# Reading a minibinder interface on an IS200-like transposase domain

The target is a transposase IS200-like domain-containing protein from Pirellulaceae, possibly just one domain of the full protein.

Target sequence: MVRLARSEVFDPHEVVIAHLYNRTCRRCFLMGNDQVSGKNFDHRKIWIEKYLQQFAEFFSLDLLAFSILDNHLHLILRSRPDLVATWSDREVARRWLMLCPHRRKSDGSPLPPSEPELKSIAGCPIKCQEIRERLSSFSWWMRLLCQRVAMRAQRG

Its site centres on a strand running from D62 to I68, followed by L69 in a loop. Neighbouring strands supply I17, H19, Y21, H74, I76 and R78, while E49 to E57 form a helical flank.

The starting binder has 67 residues: MKEEIKKELREVIEEVKKTGEPQKIKIESLSENAEALSEVFDENKGLRLRAEKDPKTKILTIELVKR

Here is the predicted structure of the unmutated complex.
Amino acid sequence: MVRLARSEVFDPHEVVIAHLYNRTCRRCFLMGNDQVSGKNFDHRKIWIEKYLQQFAEFFSLDLLAFSILDNHLHLILRSRPDLVATWSDREVARRWLMLCPHRRKSDGSPLPPSEPELKSIAGCPIKCQEIRERLSSFSWWMRLLCQRVAMRAQRG
Amino acid sequence: MKEEIKKELREVIEEVKKTGEPQKIKIESLSENAEALSEVFDENKGLRLRAEKDPKTKILTIELVKR
Repeated sequence: MVRLARSEVFDPHEVVIAHLYNRTCRRCFLMGNDQVSGKNFDHRKIWIEKYLQQFAEFFSLDLLAFSILDNHLHLILRSRPDLVATWSDREVARRWLMLCPHRRKSDGSPLPPSEPELKSIAGCPIKCQEIRERLSSFSWWMRLLCQRVAMRAQRG
Repeated sequence: MKEEIKKELREVIEEVKKTGEPQKIKIESLSENAEALSEVFDENKGLRLRAEKDPKTKILTIELVKR
């Protein structure tokens, strides 16, 4: 569960530090001596760390600290609406498409966005502004992270 | 207590800067030290610092992150 609800902050354009906890999906965060599978899933820590690194590269949020527990994830994030405000519409589109790619390599990693994909976002001021706000959003970080962890856990 | 942990964190970060290698410090709780950690990291905005806490050993490892 995200400890801070985005709707309760005074100004989404302020730099904010949030301490976030996540127990949202039992399968996503059951690690170590997992009762469901009967196997040691310490490998889940490794790929959760990879997702955190990927997210920290493209979101306009600073990943300051984290602790991965058997059934919890603790994060300290700092929002950076100040940074995302300096990015061009094209850079905003690129970062979003790296987080949510339309096309992936065979290993699952994102392919660089094509010019049509970039223009679809950067050429639409309303869509681009919406995505700019997403890139500095704690709730979008947590929503995508939980989605990725849940999908990875289903594949085993 | 808050000022003591910040002093220790600054010393650890100076060692990270000097060596380029991860450095370690023991902390009881990430949540109780979150404000101190963020303040000290903010003093070093030119660096991309990141910390990971091991919940079993209570060791916080601080390192520089590649750009």

The binder pairs its second strand with the target's central strand and lays its second helix alongside. Each mutant is built on, and compared with, the best design so far, called the incumbent. All structures and outcomes here are computed, and none has been tested by experiment.

## Mutant 1: E39Q and K53Y

Binder E39 has no steady partner, while binder K53 hydrogen-bonds through its backbone to target F66 and S67. With both mutations, the binder is predicted to grip worse, so neither is kept. Y53 preserves those bonds and adds packing on target S67, and Q39 stays uninvolved. The contacts do not explain the loss.

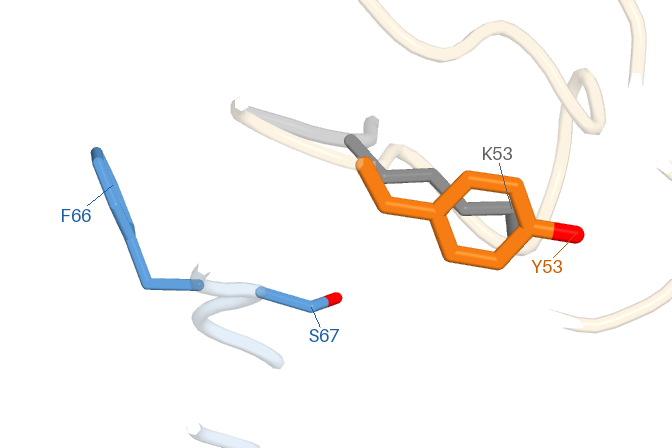
K53Y beside target F66 and S67, with the old side chain gray, the new one orange and target residues blue. These views use one predicted model apiece and draw its polar contacts as dashes; only those that persist from model to model count as bonds in the text.

## Mutant 2: F41L and D42P

In the binder's second helix, F41 packs on target L64 and D42 forms a salt bridge with target R78. The modelled complex is likely far looser than the incumbent's, and no reliable pose emerges. Proline removes the charge and tends to disrupt helices, while leucine offers less surface than phenylalanine. Either could be responsible.

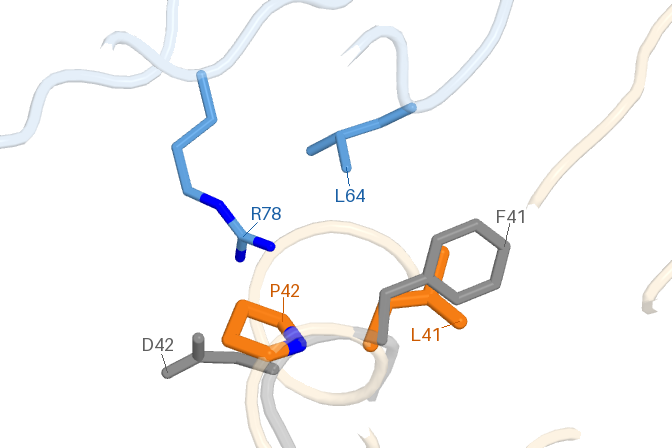
F41L and D42P, overlaid on the earlier pose, with target L64 and R78.

## Mutant 3: L30F and A51F

Binder L30 rests on target A65, F66 and I76. Binder A51 also touches target A65 and makes backbone hydrogen bonds with target L64 and F66. Where both become phenylalanine, predicted affinity drops sharply and the binder's placement becomes uncertain. Two rings aimed at the same patch may overcrowd it.

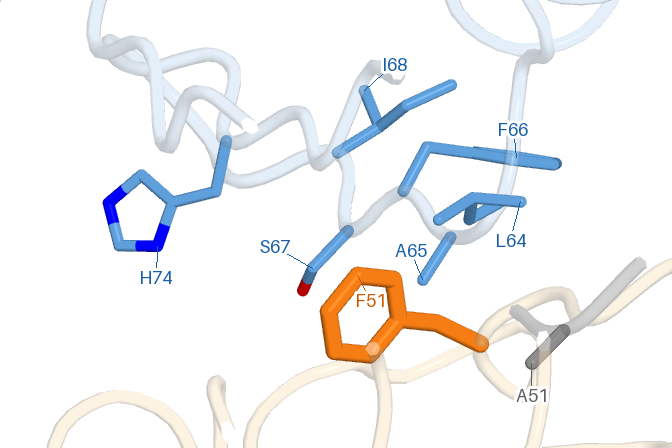
A51F, overlaid on the earlier pose, with target L64 to I68 and H74.

## Mutant 4: R50Q and E52N

Binder R50 packs on target L63 and F66. Binder E52 also touches target F66, but sits near the like charge of target E49. The prediction is a gain of affinity, and this mutant becomes the incumbent. Both new residues keep the packing, Q50 adds a hydrogen bond to target Q53, and N52 removes the charge conflict. The bond, the relief of repulsion or both may account for the gain.

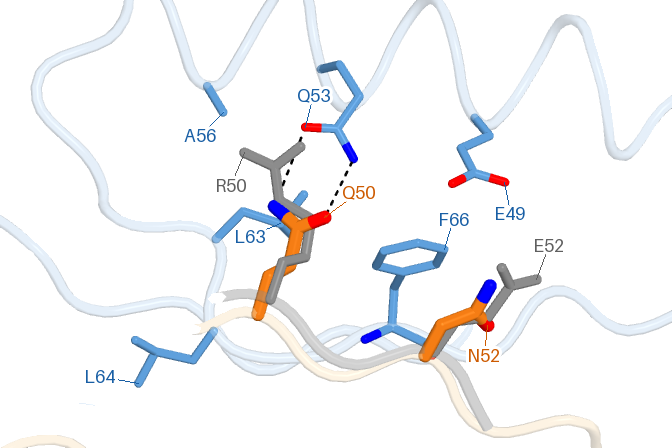
R50Q and E52N among target E49, Q53, L63 and F66.

## Mutant 5: S31F

Binder S31, in a loop, lies against target H19. With S31F in place, predicted binding stays level, and the incumbent stands. F31 finds no lasting partner, which suggests that the serine's contact contributes little in this design.

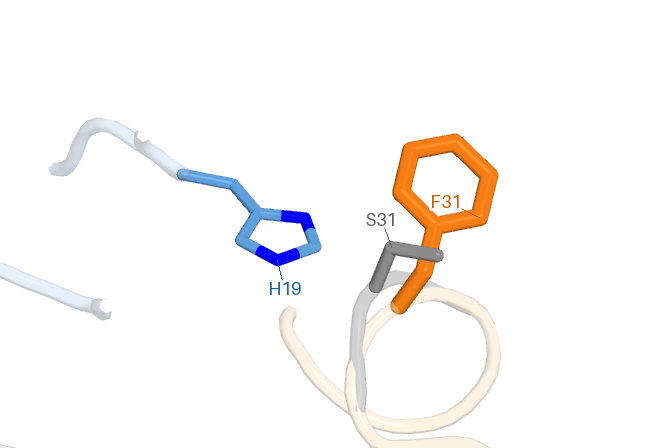
S31F near target H19.

## Mutant 6: L30A and K56A

Binder L30 covers target A65, F66 and I76, whereas binder K56 has no regular contact. With both cut to alanine, the binder is predicted to grip far worse. Neither alanine engages the target, and binder A34 loses its packing on target I76. The missing leucine is the natural suspect, though this pair cannot establish that.

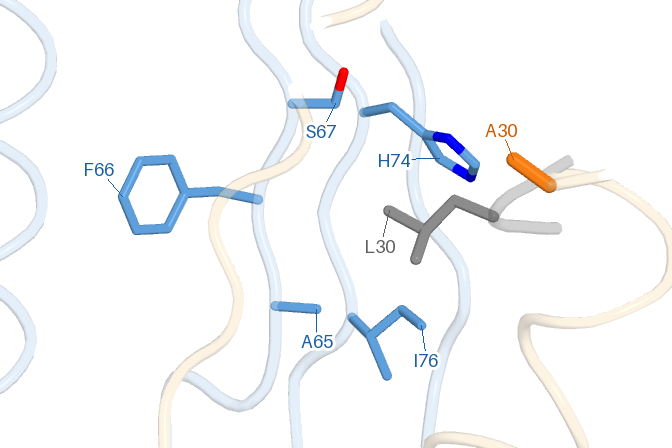
L30A with target A65, F66, H74 and I76.

## Mutant 7: S31K and P55M

Binder S31 touches target H19, and binder P55 packs on target L69. The complex is predicted to be far looser than the incumbent's, with no dependable binding arrangement. Replacing proline may relax a loop that needs its shape, or the lysine's charge may be unwelcome. The two effects cannot be separated.

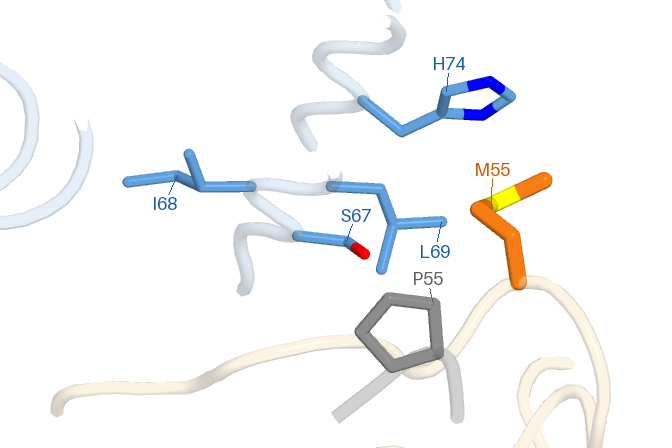
P55M beside target S67, I68, L69 and H74.

## Mutant 8: S38K and Q50N

Binder S38 lies against target I17. Binder Q50 hydrogen-bonds to target Q53 and packs on target L63 and F66. Where these mutations are made, computed affinity plunges and the pose is unresolved. Lysine may be too long and charged to sit beside target I17, and asparagine may fall short of the glutamine's partners.

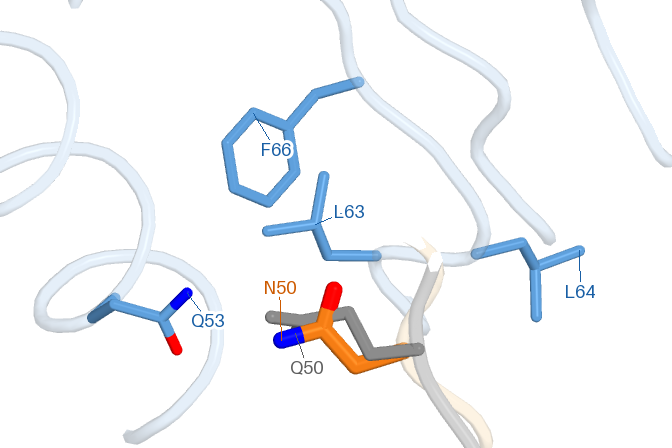
Q50N with target Q53, L63, L64 and F66.

## Mutant 9: S31N and E35H

Binder S31 contacts target H19, and binder E35 only grazes target R3. The predicted result is essentially no change in affinity, so neither mutation is adopted. N31 both packs on and hydrogen-bonds to target H19, while H35 has no stable partner. An extra hydrogen bond need not pay, perhaps because it only replaces bonds to water.

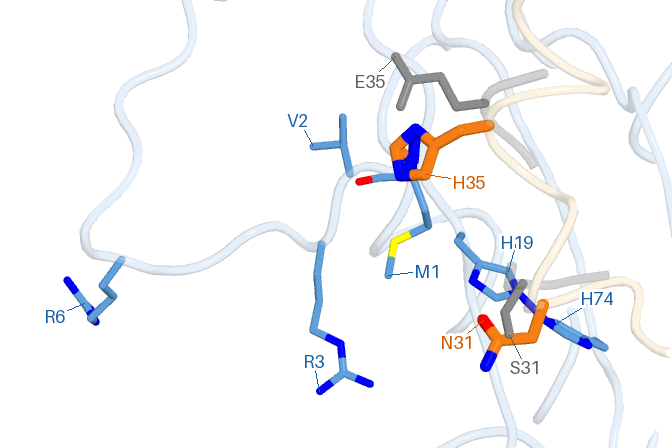
S31N and E35H near target R3, R6, H19 and H74.

## Mutant 10: Q50Y

Binder Q50 bonds to target Q53 while lying on target L63 and F66. With Q50Y in place, predicted binding falls steeply. Y50 packs on target Q53 and F66 and hydrogen-bonds to target E49, but gives up target L63 and the bond to Q53. Binder N52 also bonds to target E49, and binder L30 and S31 reach target H74. These additions do not compensate, possibly because satisfying the hydroxyl draws the ring away from target L63.

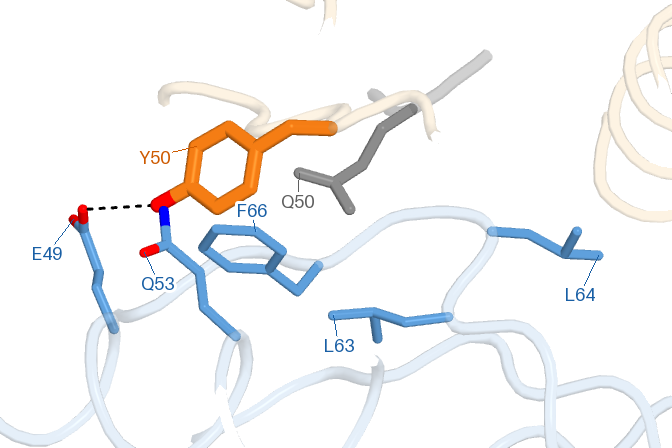
Q50Y among target E49, Q53, L63 and F66.

## Mutant 11: S31I and E35L

Binder S31 sits by target H19, and binder E35 brushes target R3. With both made hydrophobic, the binder is expected to grip far worse, and it has no trustworthy pose. Both positions tolerated other replacements, so the cause may be isoleucine's branching in the loop or the extra greasy surface beside polar target residues.

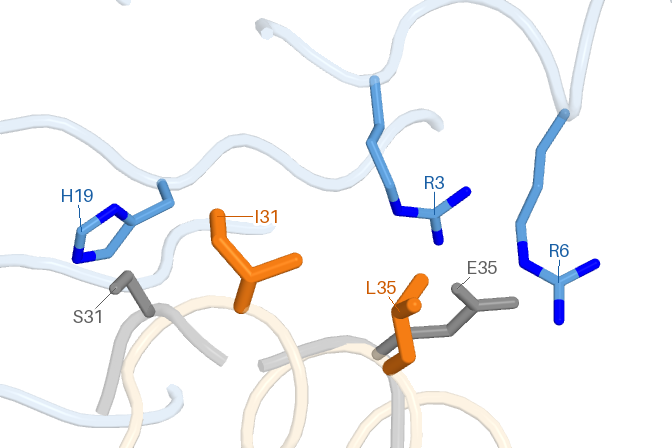
S31I and E35L, overlaid on the earlier pose, with target R3, R6 and H19.

## Mutant 12: L30A

This mutation shortens the binder leucine that lies on target A65, F66 and I76. The modelled complex is likely far looser than the incumbent's. A30 makes no sustained contact, so the hydrophobic patch presumably goes unfilled. L30A alone is thus enough to cause a large loss like that of mutant 6.

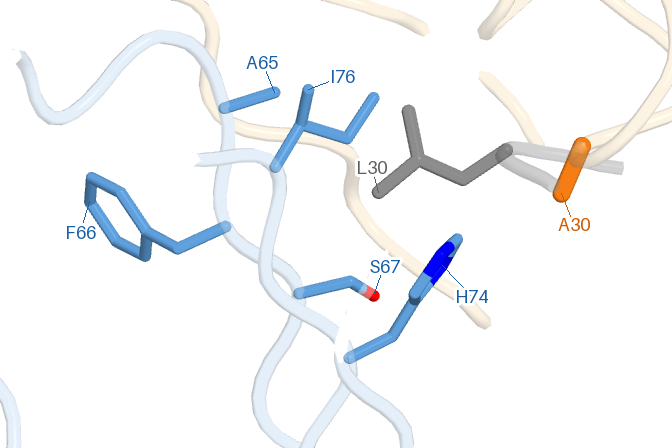
L30A facing target A65, F66 and I76.

## Mutant 13: L30I and N52W

Binder L30 spans target A65, F66 and I76, and binder N52 packs on target F66. Where both are changed, predicted affinity falls a long way. I30 touches target F66 and S67 but leaves A65 and I76, while W52 gains no new partner. Binder L37 replaces A34 against target I76, and binder D42 meets target I17. The helix seems to shift, perhaps because isoleucine has the wrong shape, although the bulky tryptophan may contribute.

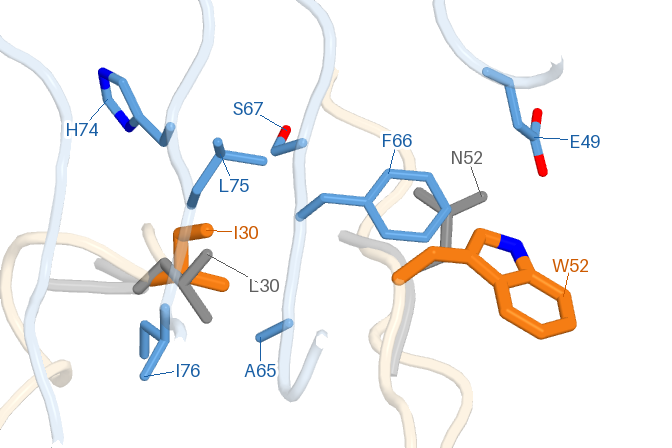
L30I and N52W with target E49, A65, F66, S67 and I76.

## Mutant 14: K66H

Binder K66, near the end of the chain, has no persistent contact with the target. The prediction is about the same affinity, and the incumbent stays. H66 makes no steady contact either, as expected for a position outside the interface.

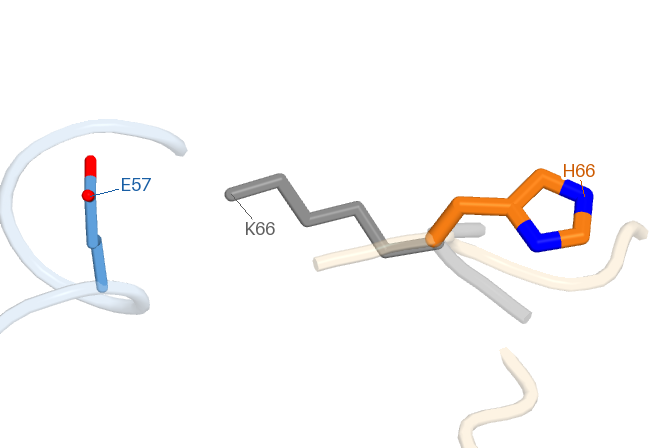
K66H with target E57.

## Mutant 15: Q50F and E63Y

Binder Q50 engages target Q53, L63 and F66, while E63, on the binder's third strand, has no settled partner. With these mutations in place, predicted binding rises, giving a new incumbent.

F50 packs on target L52, Q53, A56, L63 and F66, and binder Y63 hydrogen-bonds to target E49. Binder R48 bonds to the backbone of target Q53, binder V65 packs on that same residue, and binder S31 bonds to target H19. In exchange, binder A34 and S38 leave target I76 and I17, and binder A51 loses its backbone bond to target L64.

Unlike Y50, F50 has no hydroxyl to satisfy and stays on target L63, which may explain the contrast with mutant 10. But E63Y also swaps an acid for a hydrogen-bond donor near target E49, so neither mutation earns sole credit.

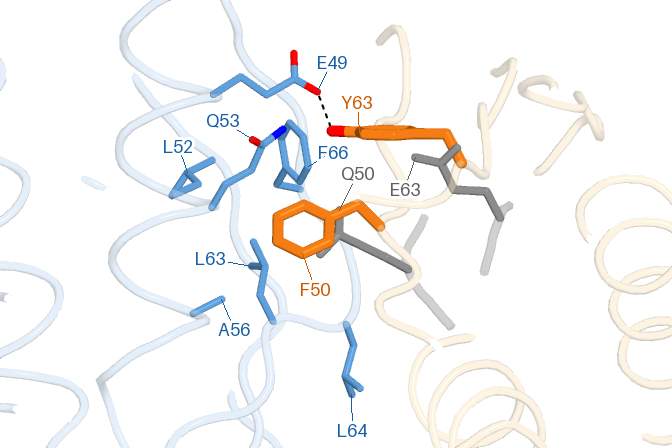
Q50F and E63Y among target E49, L52, Q53, A56, L63 and F66.

## Mutant 16: F50L and V65L

Binder F50 bridges the target's helix and central strand, and binder V65 touches target Q53. With leucine at both, the binder is predicted to grip far worse. L50 retains only target L63 and F66, binder L65 makes no steady contact, and binder R48 and Y63 lose their hydrogen bonds to the target's helix. Binder A34 regains target I76 and binder A51 its bond to target L64. The loss probably reflects letting go of the helical flank, through either mutation or both.

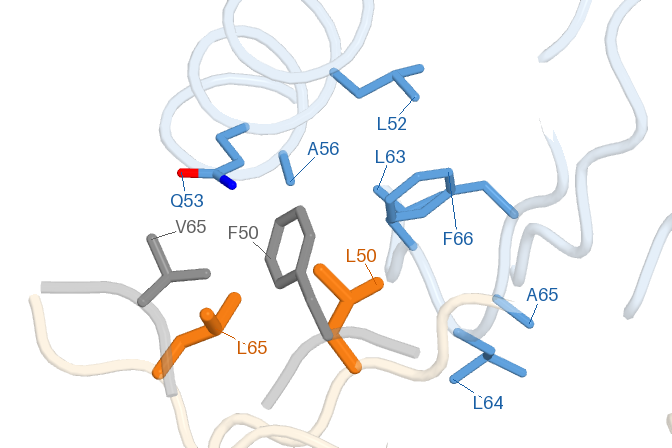
F50L and V65L with target L52, Q53, A56, L63 and F66.

## Mutant 17: A51L

Binder A51 packs on target A65 and pairs through its backbone with target F66. The modelled complex is likely tighter than the incumbent's, so A51L is carried forward. L51 keeps the same partners. Binder L30 now packs on target F66 in this model, binder F41 reaches target D62 and binder Y63 bonds to target Q53, though binder F50 leaves target L52. Leucine plausibly fills space over the small target A65, without the crowding suspected for the paired rings of mutant 3.

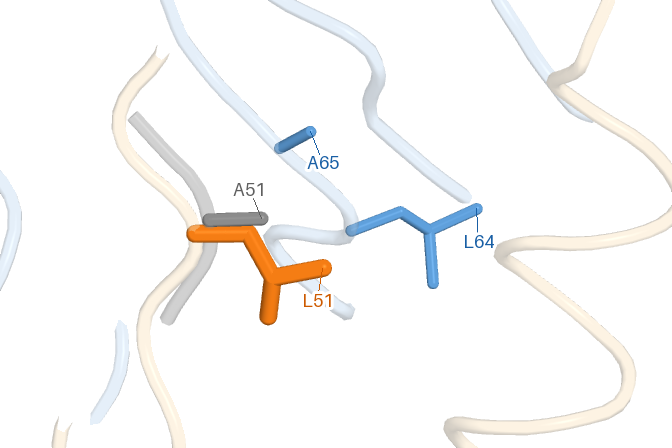
A51L beside target L64 and A65.

## Mutant 18: F41Y and K53N

Binder F41 packs on target D62 and L64, and the backbone of binder K53 bonds to target F66 and S67. Where both are changed, predicted affinity is preserved, and the incumbent remains. Y41 adds a hydrogen bond to target D62 and N53 adds one to target S67. Meanwhile binder L30 loses its packing on target F66 and binder S31 its bond to target H19, so gains and losses may cancel.

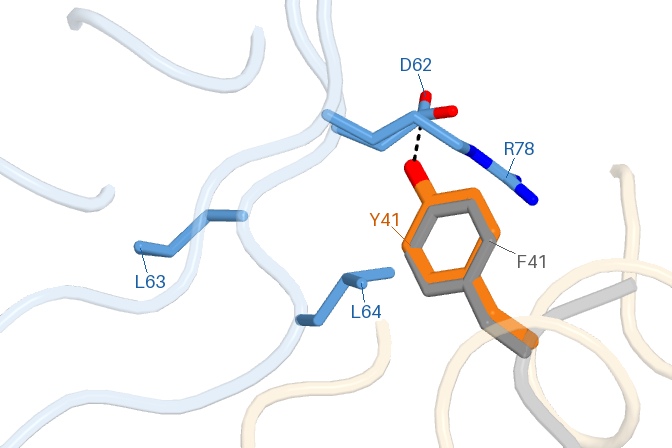
F41Y with target D62, L63, L64 and R78.

## The final design

Mutant 17 is the overall best, carrying R50F, A51L, E52N and E63Y relative to the start. It is predicted to bind far better than the starting design, and its interface is modelled with confidence.

Final sequence: MKEEIKKELREVIEEVKKTGEPQKIKIESLSENAEALSEVFDENKGLRLFLNKDPKTKILTIYLVKR

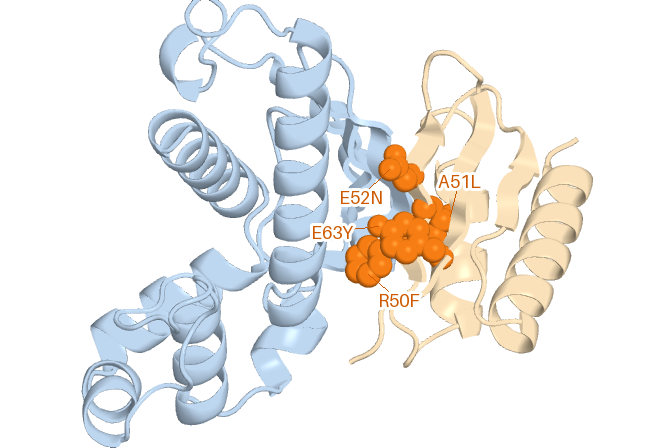
The final complex, with the target pale blue, the binder pale orange and side chains that differ from the start as orange spheres.

## What this target wants

The predictions favor a binder that pairs with the target's central strand, through the backbone at binder positions 51 and 53, and packs well-fitting hydrophobic side chains around it. Binder position 30 wants leucine over target A65, F66 and I76, and position 51 does better with leucine than alanine. Phenylalanine at binder position 50 links target L63 and F66 to Q53 and A56 on the helix.

Near target E49, the favored designs replace binder acids with neutral residues: asparagine at 52 and a hydrogen-bonding tyrosine at 63, each tested only with a second mutation. The final model also uses binder F41 on target L64, salt bridges from binder D42 to target R78 and binder R48 to target E57, and binder P55 and V65 on target L69 and Q53, respectively. Binder S31 bonds to target H19, Y21 and H74, although earlier designs tolerated asparagine or phenylalanine there.

The clearest changes to avoid are alanine at binder position 30 and tyrosine at 50, each predicted to be very costly alone. Proline in the binder's second helix and paired aromatic rings at 30 and 51 also look risky. Extra hydrogen bonds did not reliably help, so the predictions favor securing the packing first.